# Designing a minibinder against a DUF6898 protein

A tyrosine stood out from a helix of the target, a DUF6898 domain-containing protein from Alphaproteobacteria, and our 72-residue helical minibinder gathered leucines around its ring.

The target: MLYYLGKNDMSIKEYLFEFNWLGAYVKVSIIDPVTNIEVSIVGDSNATEEELKRVAINKLEYVIKKNKKNNFKI

The starting binder: SEEELRRLGDEQLRTARIILKNTKRQAREAGKSRREARQAVTRAYRPIVEANRDLDPELIAKLRRLYEEALA

Backbone model:
Amino acid sequence: MLYYLGKNDMSIKEYLFEFNWLGAYVKVSIIDPVTNIEVSIVGDSNATEEELKRVAINKLEYVIKKNKKNNFKI
Amino acid sequence: SEEELRRLGDEQLRTARIILKNTKRQAREAGKSRREARQAVTRAYRPIVEANRDLDPELIAKLRRLYEEALA
């Protein structure tokens, strides 16, 4: 199930999340609907939802920035 | 940046160690054989690698070492 995150900050970012709880771990998928870039992380099932979202956002934003640099190569 | 990639990888490695350790402990507490516990560790390892395959080849090598340690 995917839920809207973007409540908290000075830039308006709307990411979509999916949590899949699999016992000892959780797979968290996140997508940026603007760029259509999707990444996943695997988290500890005992971590808070807020921590899991933060880790997923950090990975997504890294990949978005990396893809922007690659798109401007000559 | 390279620092961002390193921090992401370190977080995933720390998390992977916790997951594999907990998987092994849960199997032991459930009375599983050594073979069954190793199978559980392998099942937990696969999605960890899949999620990180596209991020950094060095991270994958480190995850393999964690996996081998968990199987020991």

Structures and outcomes alike were computed, not measured, with each effect judged by comparing predicted complexes.

That tyrosine was Tyr62, and the binder met it with Leu5, Leu8 and Leu55. The binder's first helix ran on across the target's strands at Tyr25, Gly43 and Asp44, while its second helix lay against target Tyr25 and Val42. A script chose the swaps, each time applying them to the running best.

1. K21E left predicted binding about where it was. Neither lysine nor glutamate at this first-helix position kept in touch with the target, which probably explains why reversing the charge mattered so little. The starting design remained the running best.

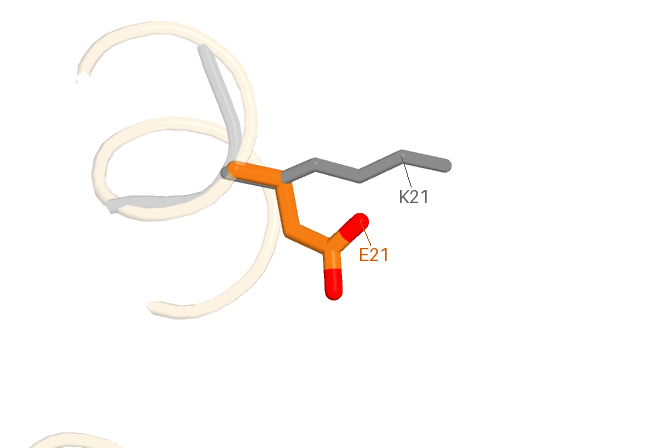
K21E, with the old side chain gray and the new one orange; target residues, blue in close-ups, were too distant to draw. Only one of the repeated predictions is pictured each time, with dashes for its possible hydrogen bonds; the text counts only contacts that most of the models share.

2. E11A/I48N/A51V/D54N made a far poorer predicted binder, with no reliable placement on the target. Binder Ile48 had rested on target Val42, and binder Glu11 on target Val55. Putting a polar amide against valine, or crowding the space around binder Ala51, might have been responsible, but the swaps could not be separated.

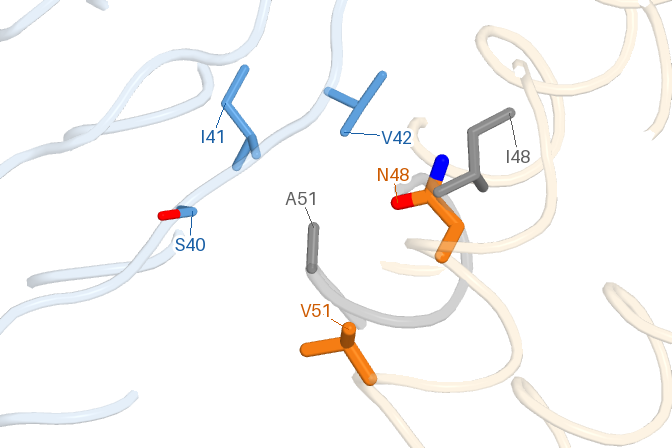
A51V and I48N, laid onto the earlier pose, beside target Ser40, Ile41 and Val42.

3. With I19M/P47Y/A51S, the modelled interaction got much weaker, and no trustworthy complex emerged. Binder Ile19 had lain across target Tyr25, Gly43 and Asp44, and binder Pro47 had also met Tyr25. Glycine lets a helix approach closely, so a long methionine may have fitted badly there.

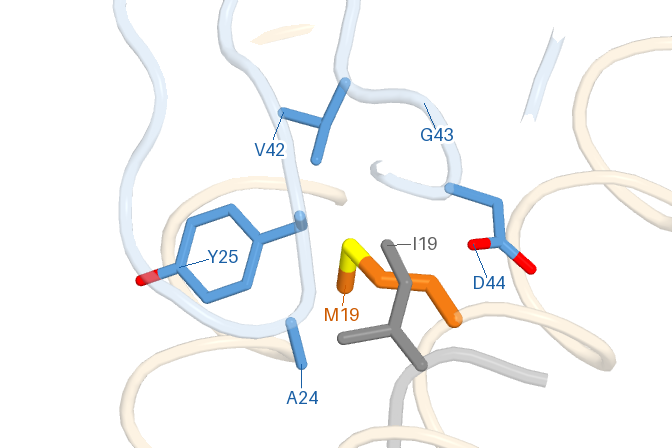
I19M with target Ala24, Tyr25, Val42, Gly43 and Asp44.

4. The predicted effect of P47L was positive. In the binder's second helix, proline had reached only target Tyr25, whereas leucine also reached Lys27 and Val42. Binder Gln26 gained a hydrogen bond to the backbone of target Ala24 as well. Wider nonpolar contact could have helped, as could relieving a helix of proline. This mutant became the running best.

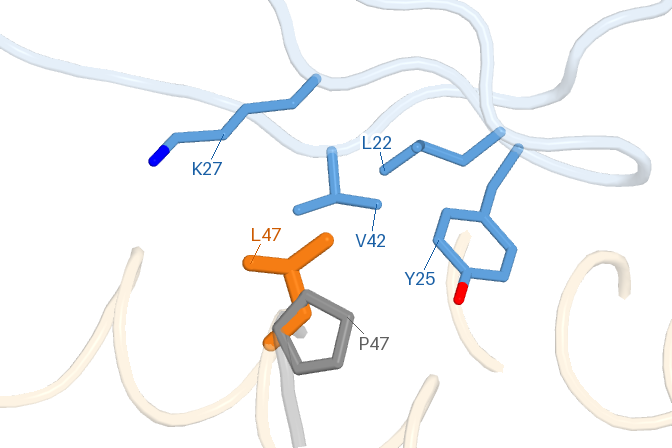
P47L with target Leu22, Tyr25, Lys27 and Val42.

5. L5V/I19M/L47H/I48S underperformed badly in silico, and its position on the target was uncertain. Binder Leu47 and Ile48 had both covered target Val42, and both became more polar. Loss of that greasy cover was a plausible cause, although the swaps facing target Tyr62 and Gly43 could have contributed.

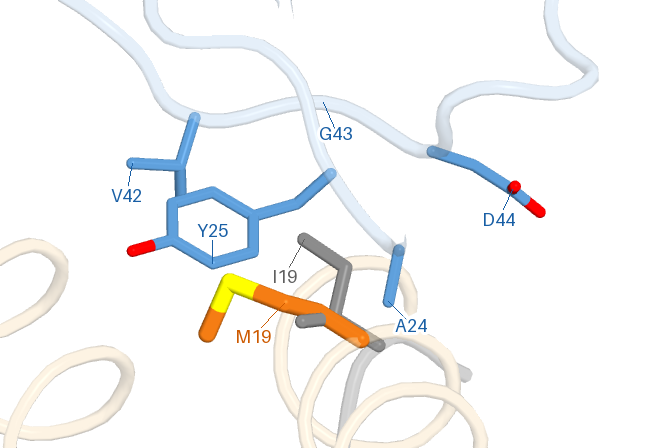
I19M among target Ala24, Tyr25, Val42, Gly43 and Asp44.

6. L8Y/E11D/I19L/Q26Y was a poorer predicted binder. Polar contacts actually grew: binder Asp11 formed a salt bridge with target Arg54 and a hydrogen bond with Asn58, and binder Arg14 paired with target Glu51. Binder Tyr26 hydrogen-bonded to target Asn46 in place of Ala24. But binder positions 8, 47 and 55 lost their packing on target Asn58, Lys27 and Tyr62, respectively, and the new bonds apparently did not compensate.

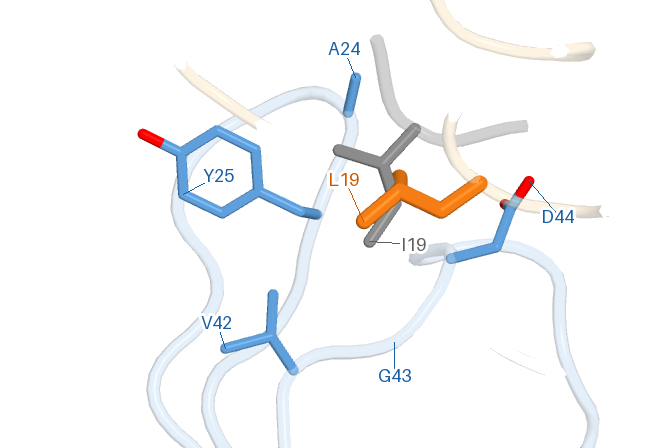
I19L with target Ala24, Tyr25, Val42, Gly43 and Asp44.

7. S1T/L5F/E11A/T23R had a strongly negative predicted effect. Binder Leu5 had leaned on target Tyr62, and binder Thr23 had grazed target Ala24 and Tyr25. Larger residues may have crowded both ends of the site, while alanine shortened the side chain facing target Val55. Without a dependable complex, that remained conjecture.

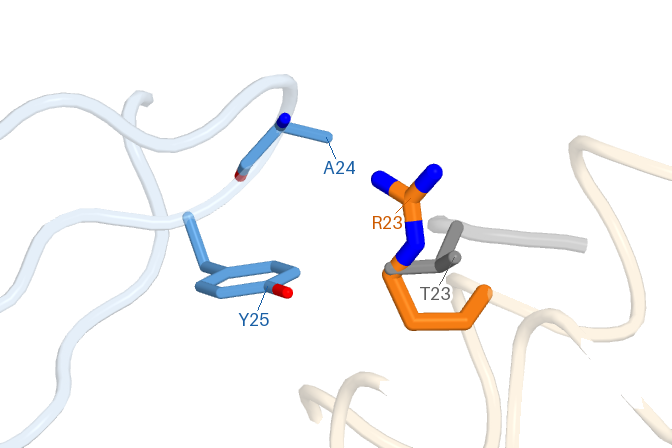
T23R beside target Ala24 and Tyr25.

8. I18V/I19L/N22G/I48K weakened the modelled interaction greatly, leaving no convincing arrangement of the two chains. Lysine put a charge where binder Ile48 had covered target Val42, and glycine may have loosened the first helix near target Asp44. Either could have hurt, and the P47L mutant stayed the running best.

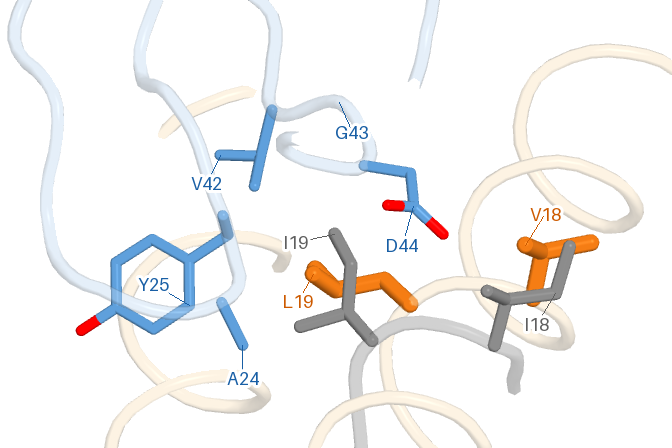
I19L and I18V with target Ala24, Tyr25, Val42, Gly43 and Asp44.

9. L8I/I19V/A61R outperformed the running best in silico. Binder Ile8 kept leucine's contacts with target Asn58, Lys59 and Tyr62, while the smaller Val19 gave up target Val42 but held Tyr25, Gly43 and Asp44. Binder Asn52 gained a hydrogen bond to target Lys59, binder Gln26 lost its own to target Ala24, and the new Arg61 made no lasting contact. Compact branched residues perhaps seated the helix better, though no swap could be credited alone. All three were carried forward.

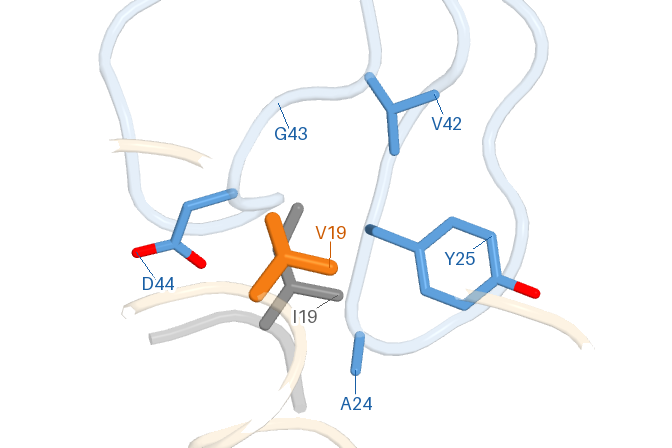
I19V with target Ala24, Tyr25, Val42, Gly43 and Asp44.

10. The predicted effect of L66I was neutral. This third-helix position stayed out of the interface. Elsewhere, binder Gln26 regained its hydrogen bond, while binder Ile8 and Val19 slipped off target Asn58 and Gly43, respectively, so contacts could shift without changing the outcome. The swap was not kept.

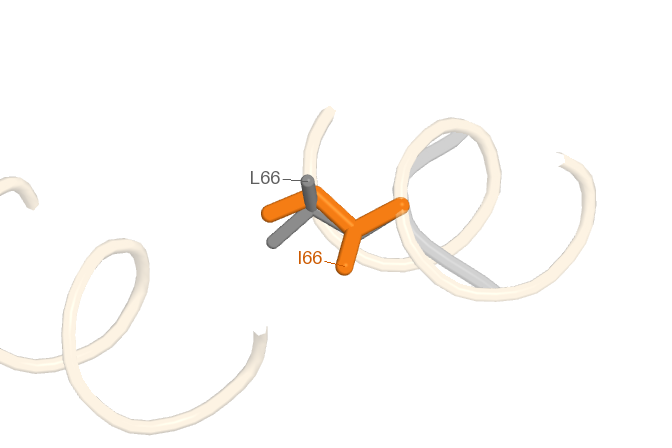
L66I, with no target residue near enough to draw.

11. S1A/E11L/V19S/Q26F gave a much poorer predicted binder that could not be placed with any certainty. Binder Val19 had offered a nonpolar surface to target Tyr25 and Gly43, which serine would presumably supply poorly. However, the residues facing target Val55 and Ala24 changed too, so the cause stayed open.

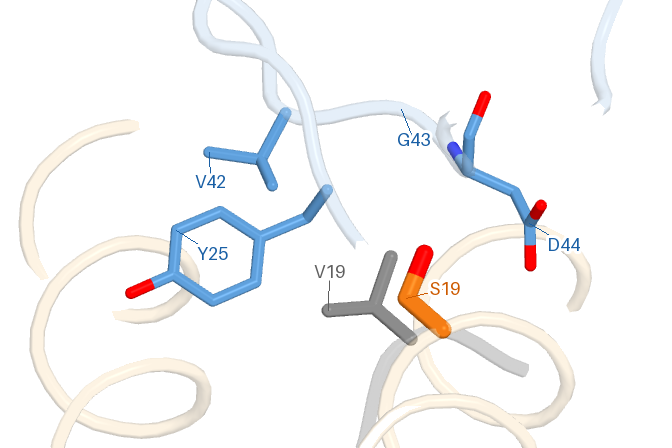
V19S with target Tyr25, Val42, Gly43 and Asp44.

12. Under L5M/I8A/I18T/L47A, the modelled interaction got weaker. Binder Met5 only brushed target Tyr62, and binder Ala8 kept that ring but lost target Asn58 and Lys59. Binder Thr18 and Ala47 still met target Asp44 and Tyr25, respectively. Thinner packing along the target's helix seemed the likeliest cost, despite some new contacts elsewhere.

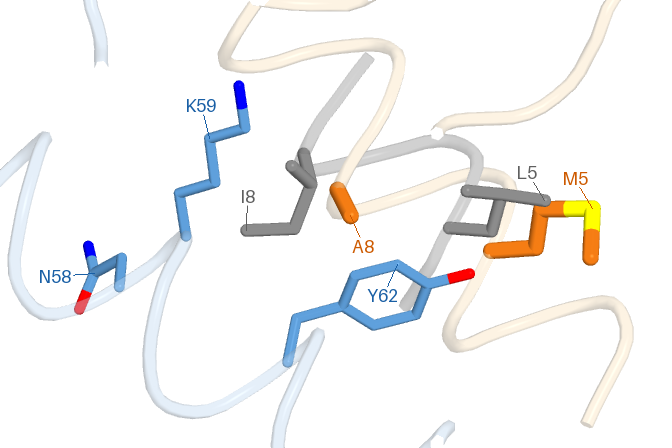
I8A and L5M with target Asn58, Lys59 and Tyr62.

13. For E4D/I8A/Q26E/L47D, the predicted effect was sharply negative. Binder Asp4 preserved a salt bridge to target Lys65, and binder Asp47 added one to target Lys27, plus a hydrogen bond to Tyr25. Yet binder Ala8 lost steady contact altogether, and binder Asn52 let go of target Lys59. Again, new polar bonds seemed a poor exchange for nonpolar packing.

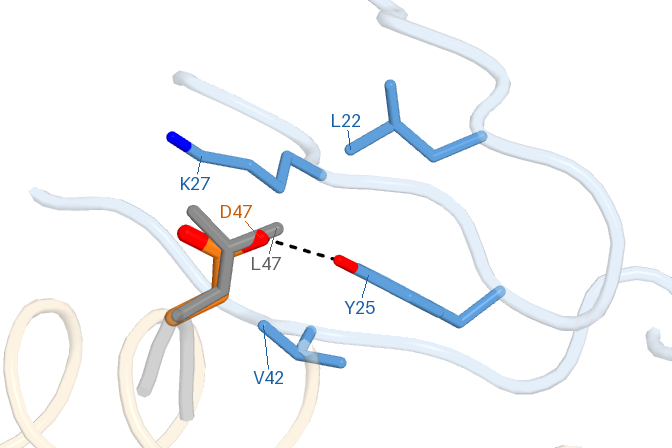
L47D with target Leu22, Tyr25, Lys27 and Val42.

14. Q12A/R43E/L47A/K62R was a better predicted binder. Binder Ala47 still touched target Tyr25, and binder Ala51 newly settled against target Ser40 and Ile41, suggesting that the second helix could sit closer. Binder Glu43 skimmed Tyr25 as arginine had, while binder Ala12 and Arg62 had no steady partner. Some packing on target Asn58 and Gly43 was lost, so the contacts explained the gain only partly. All four swaps entered the running best, showing that leucine was not essential at binder position 47.

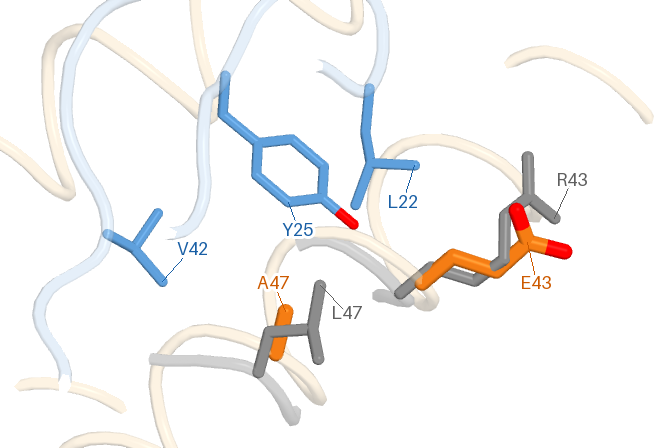
L47A and R43E with target Leu22, Tyr25 and Val42.

15. I8T made the modelled interaction far weaker. Binder Ile8 had nestled against target Lys59 and Tyr62, whereas threonine held neither. Both side chains branch at the same carbon, but threonine is shorter and carries a hydroxyl. This lone swap suggested that the tyrosine ring and the lysine's hydrocarbon stem needed a sizeable nonpolar partner.

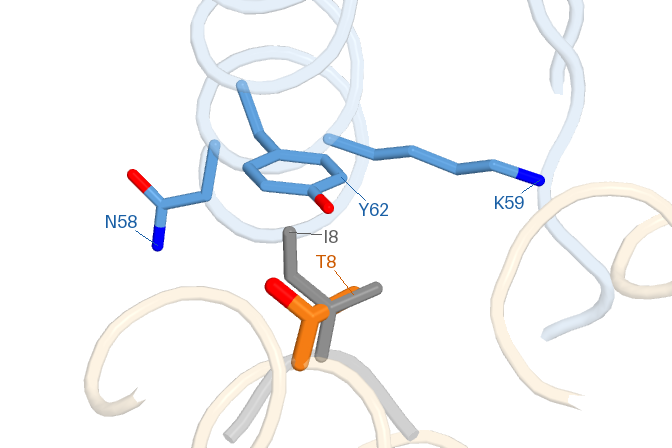
I8T with target Asn58, Lys59 and Tyr62.

16. R65E performed about level with the running best in silico. Neither side chain at this position in the binder's third helix engaged the target, so the charge reversal presumably had little to disturb. It was not carried forward.

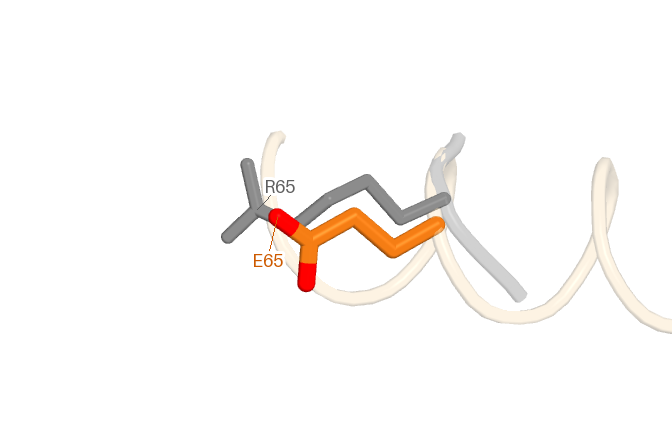
R65E, with no target residue within drawing range.

17. E43Q/A47K/A51Q/N52R underperformed by a wide margin in silico, yielding no credible complex. Binder Ala47 had sat against target Tyr25, and binder Ala51 against target Ser40 and Ile41. Long replacements may have pushed the helix off those strands, and added positive charge near target Lys27 and Lys59 may have compounded the problem.

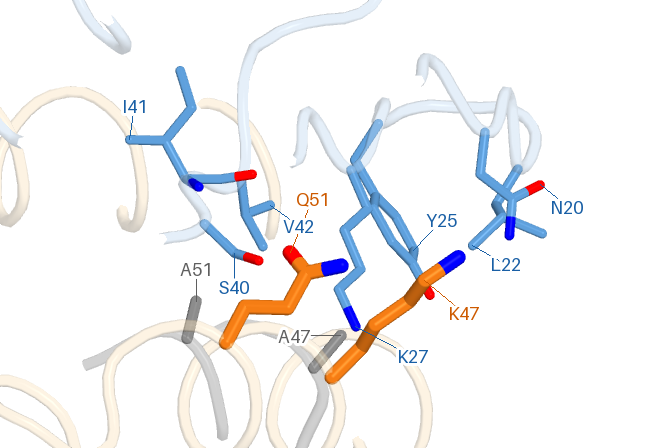
A51Q and A47K, laid onto the earlier pose, with target Asn20, Leu22, Tyr25, Lys27, Ser40, Ile41 and Val42.

18. I8L/E43F/A44K/A51T had a large negative predicted effect, and the binding geometry was unresolved. Leucine had been tolerated at binder position 8 before, so suspicion fell on the second helix. There, lysine replaced an alanine lying against target Tyr25, and threonine added a branch where target Ser40 and Ile41 probably left little room.

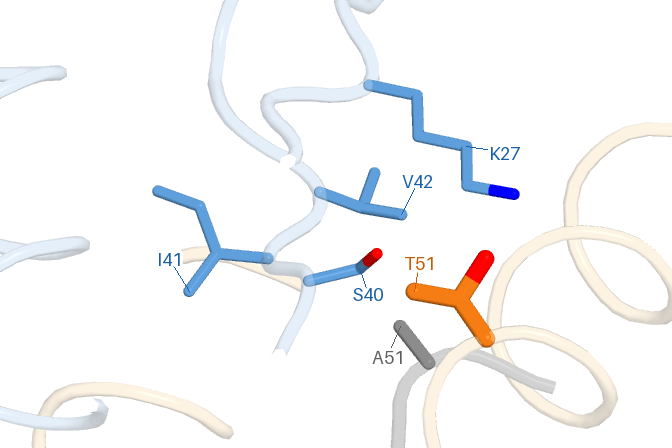
A51T, laid onto the earlier pose, with target Lys27, Ser40, Ile41 and Val42.

The overall best was mutant 14, a far better predicted binder than the start, with a confidently modelled interface. It differed from the start by L8I/Q12A/I19V/R43E/P47A/A61R/K62R.

Its sequence: SEEELRRIGDEALRTARIVLKNTKRQAREAGKSRREARQAVTEAYRAIVEANRDLDPELIRRLRRLYEEALA

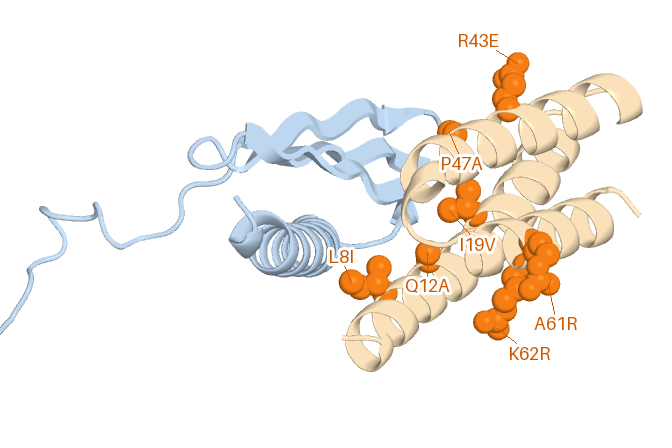
The whole final complex, with the target pale blue, the binder pale orange and side chains that differ from the start as orange spheres.

So what did this target want? Along its helix, the predictions favored nonpolar cover for Tyr62 and Lys59, supplied by binder Leu5, Leu55 and an isoleucine or leucine at position 8. Position 8 had the clearest evidence, since threonine alone was very costly. Alongside these, binder Glu4 paired with target Lys65.

Across the strands, the predictions favored a close, compact fit: valine or isoleucine at binder position 19 against target Tyr25, isoleucine at 48 against target Val42, and alanine at 51 against target Ser40 and Ile41. Alanine at binder position 44 and alanine or leucine at 47 completed the cover of Tyr25. Most of these preferences were inferred from combined swaps, and so were less certain.

The predictions argued against small or polar residues at binder position 8, proline or charge at 47, polar residues at 48 and anything larger than alanine at 51. Charge reversals away from the interface changed little, and extra salt bridges did not rescue mutants that gave up nonpolar packing.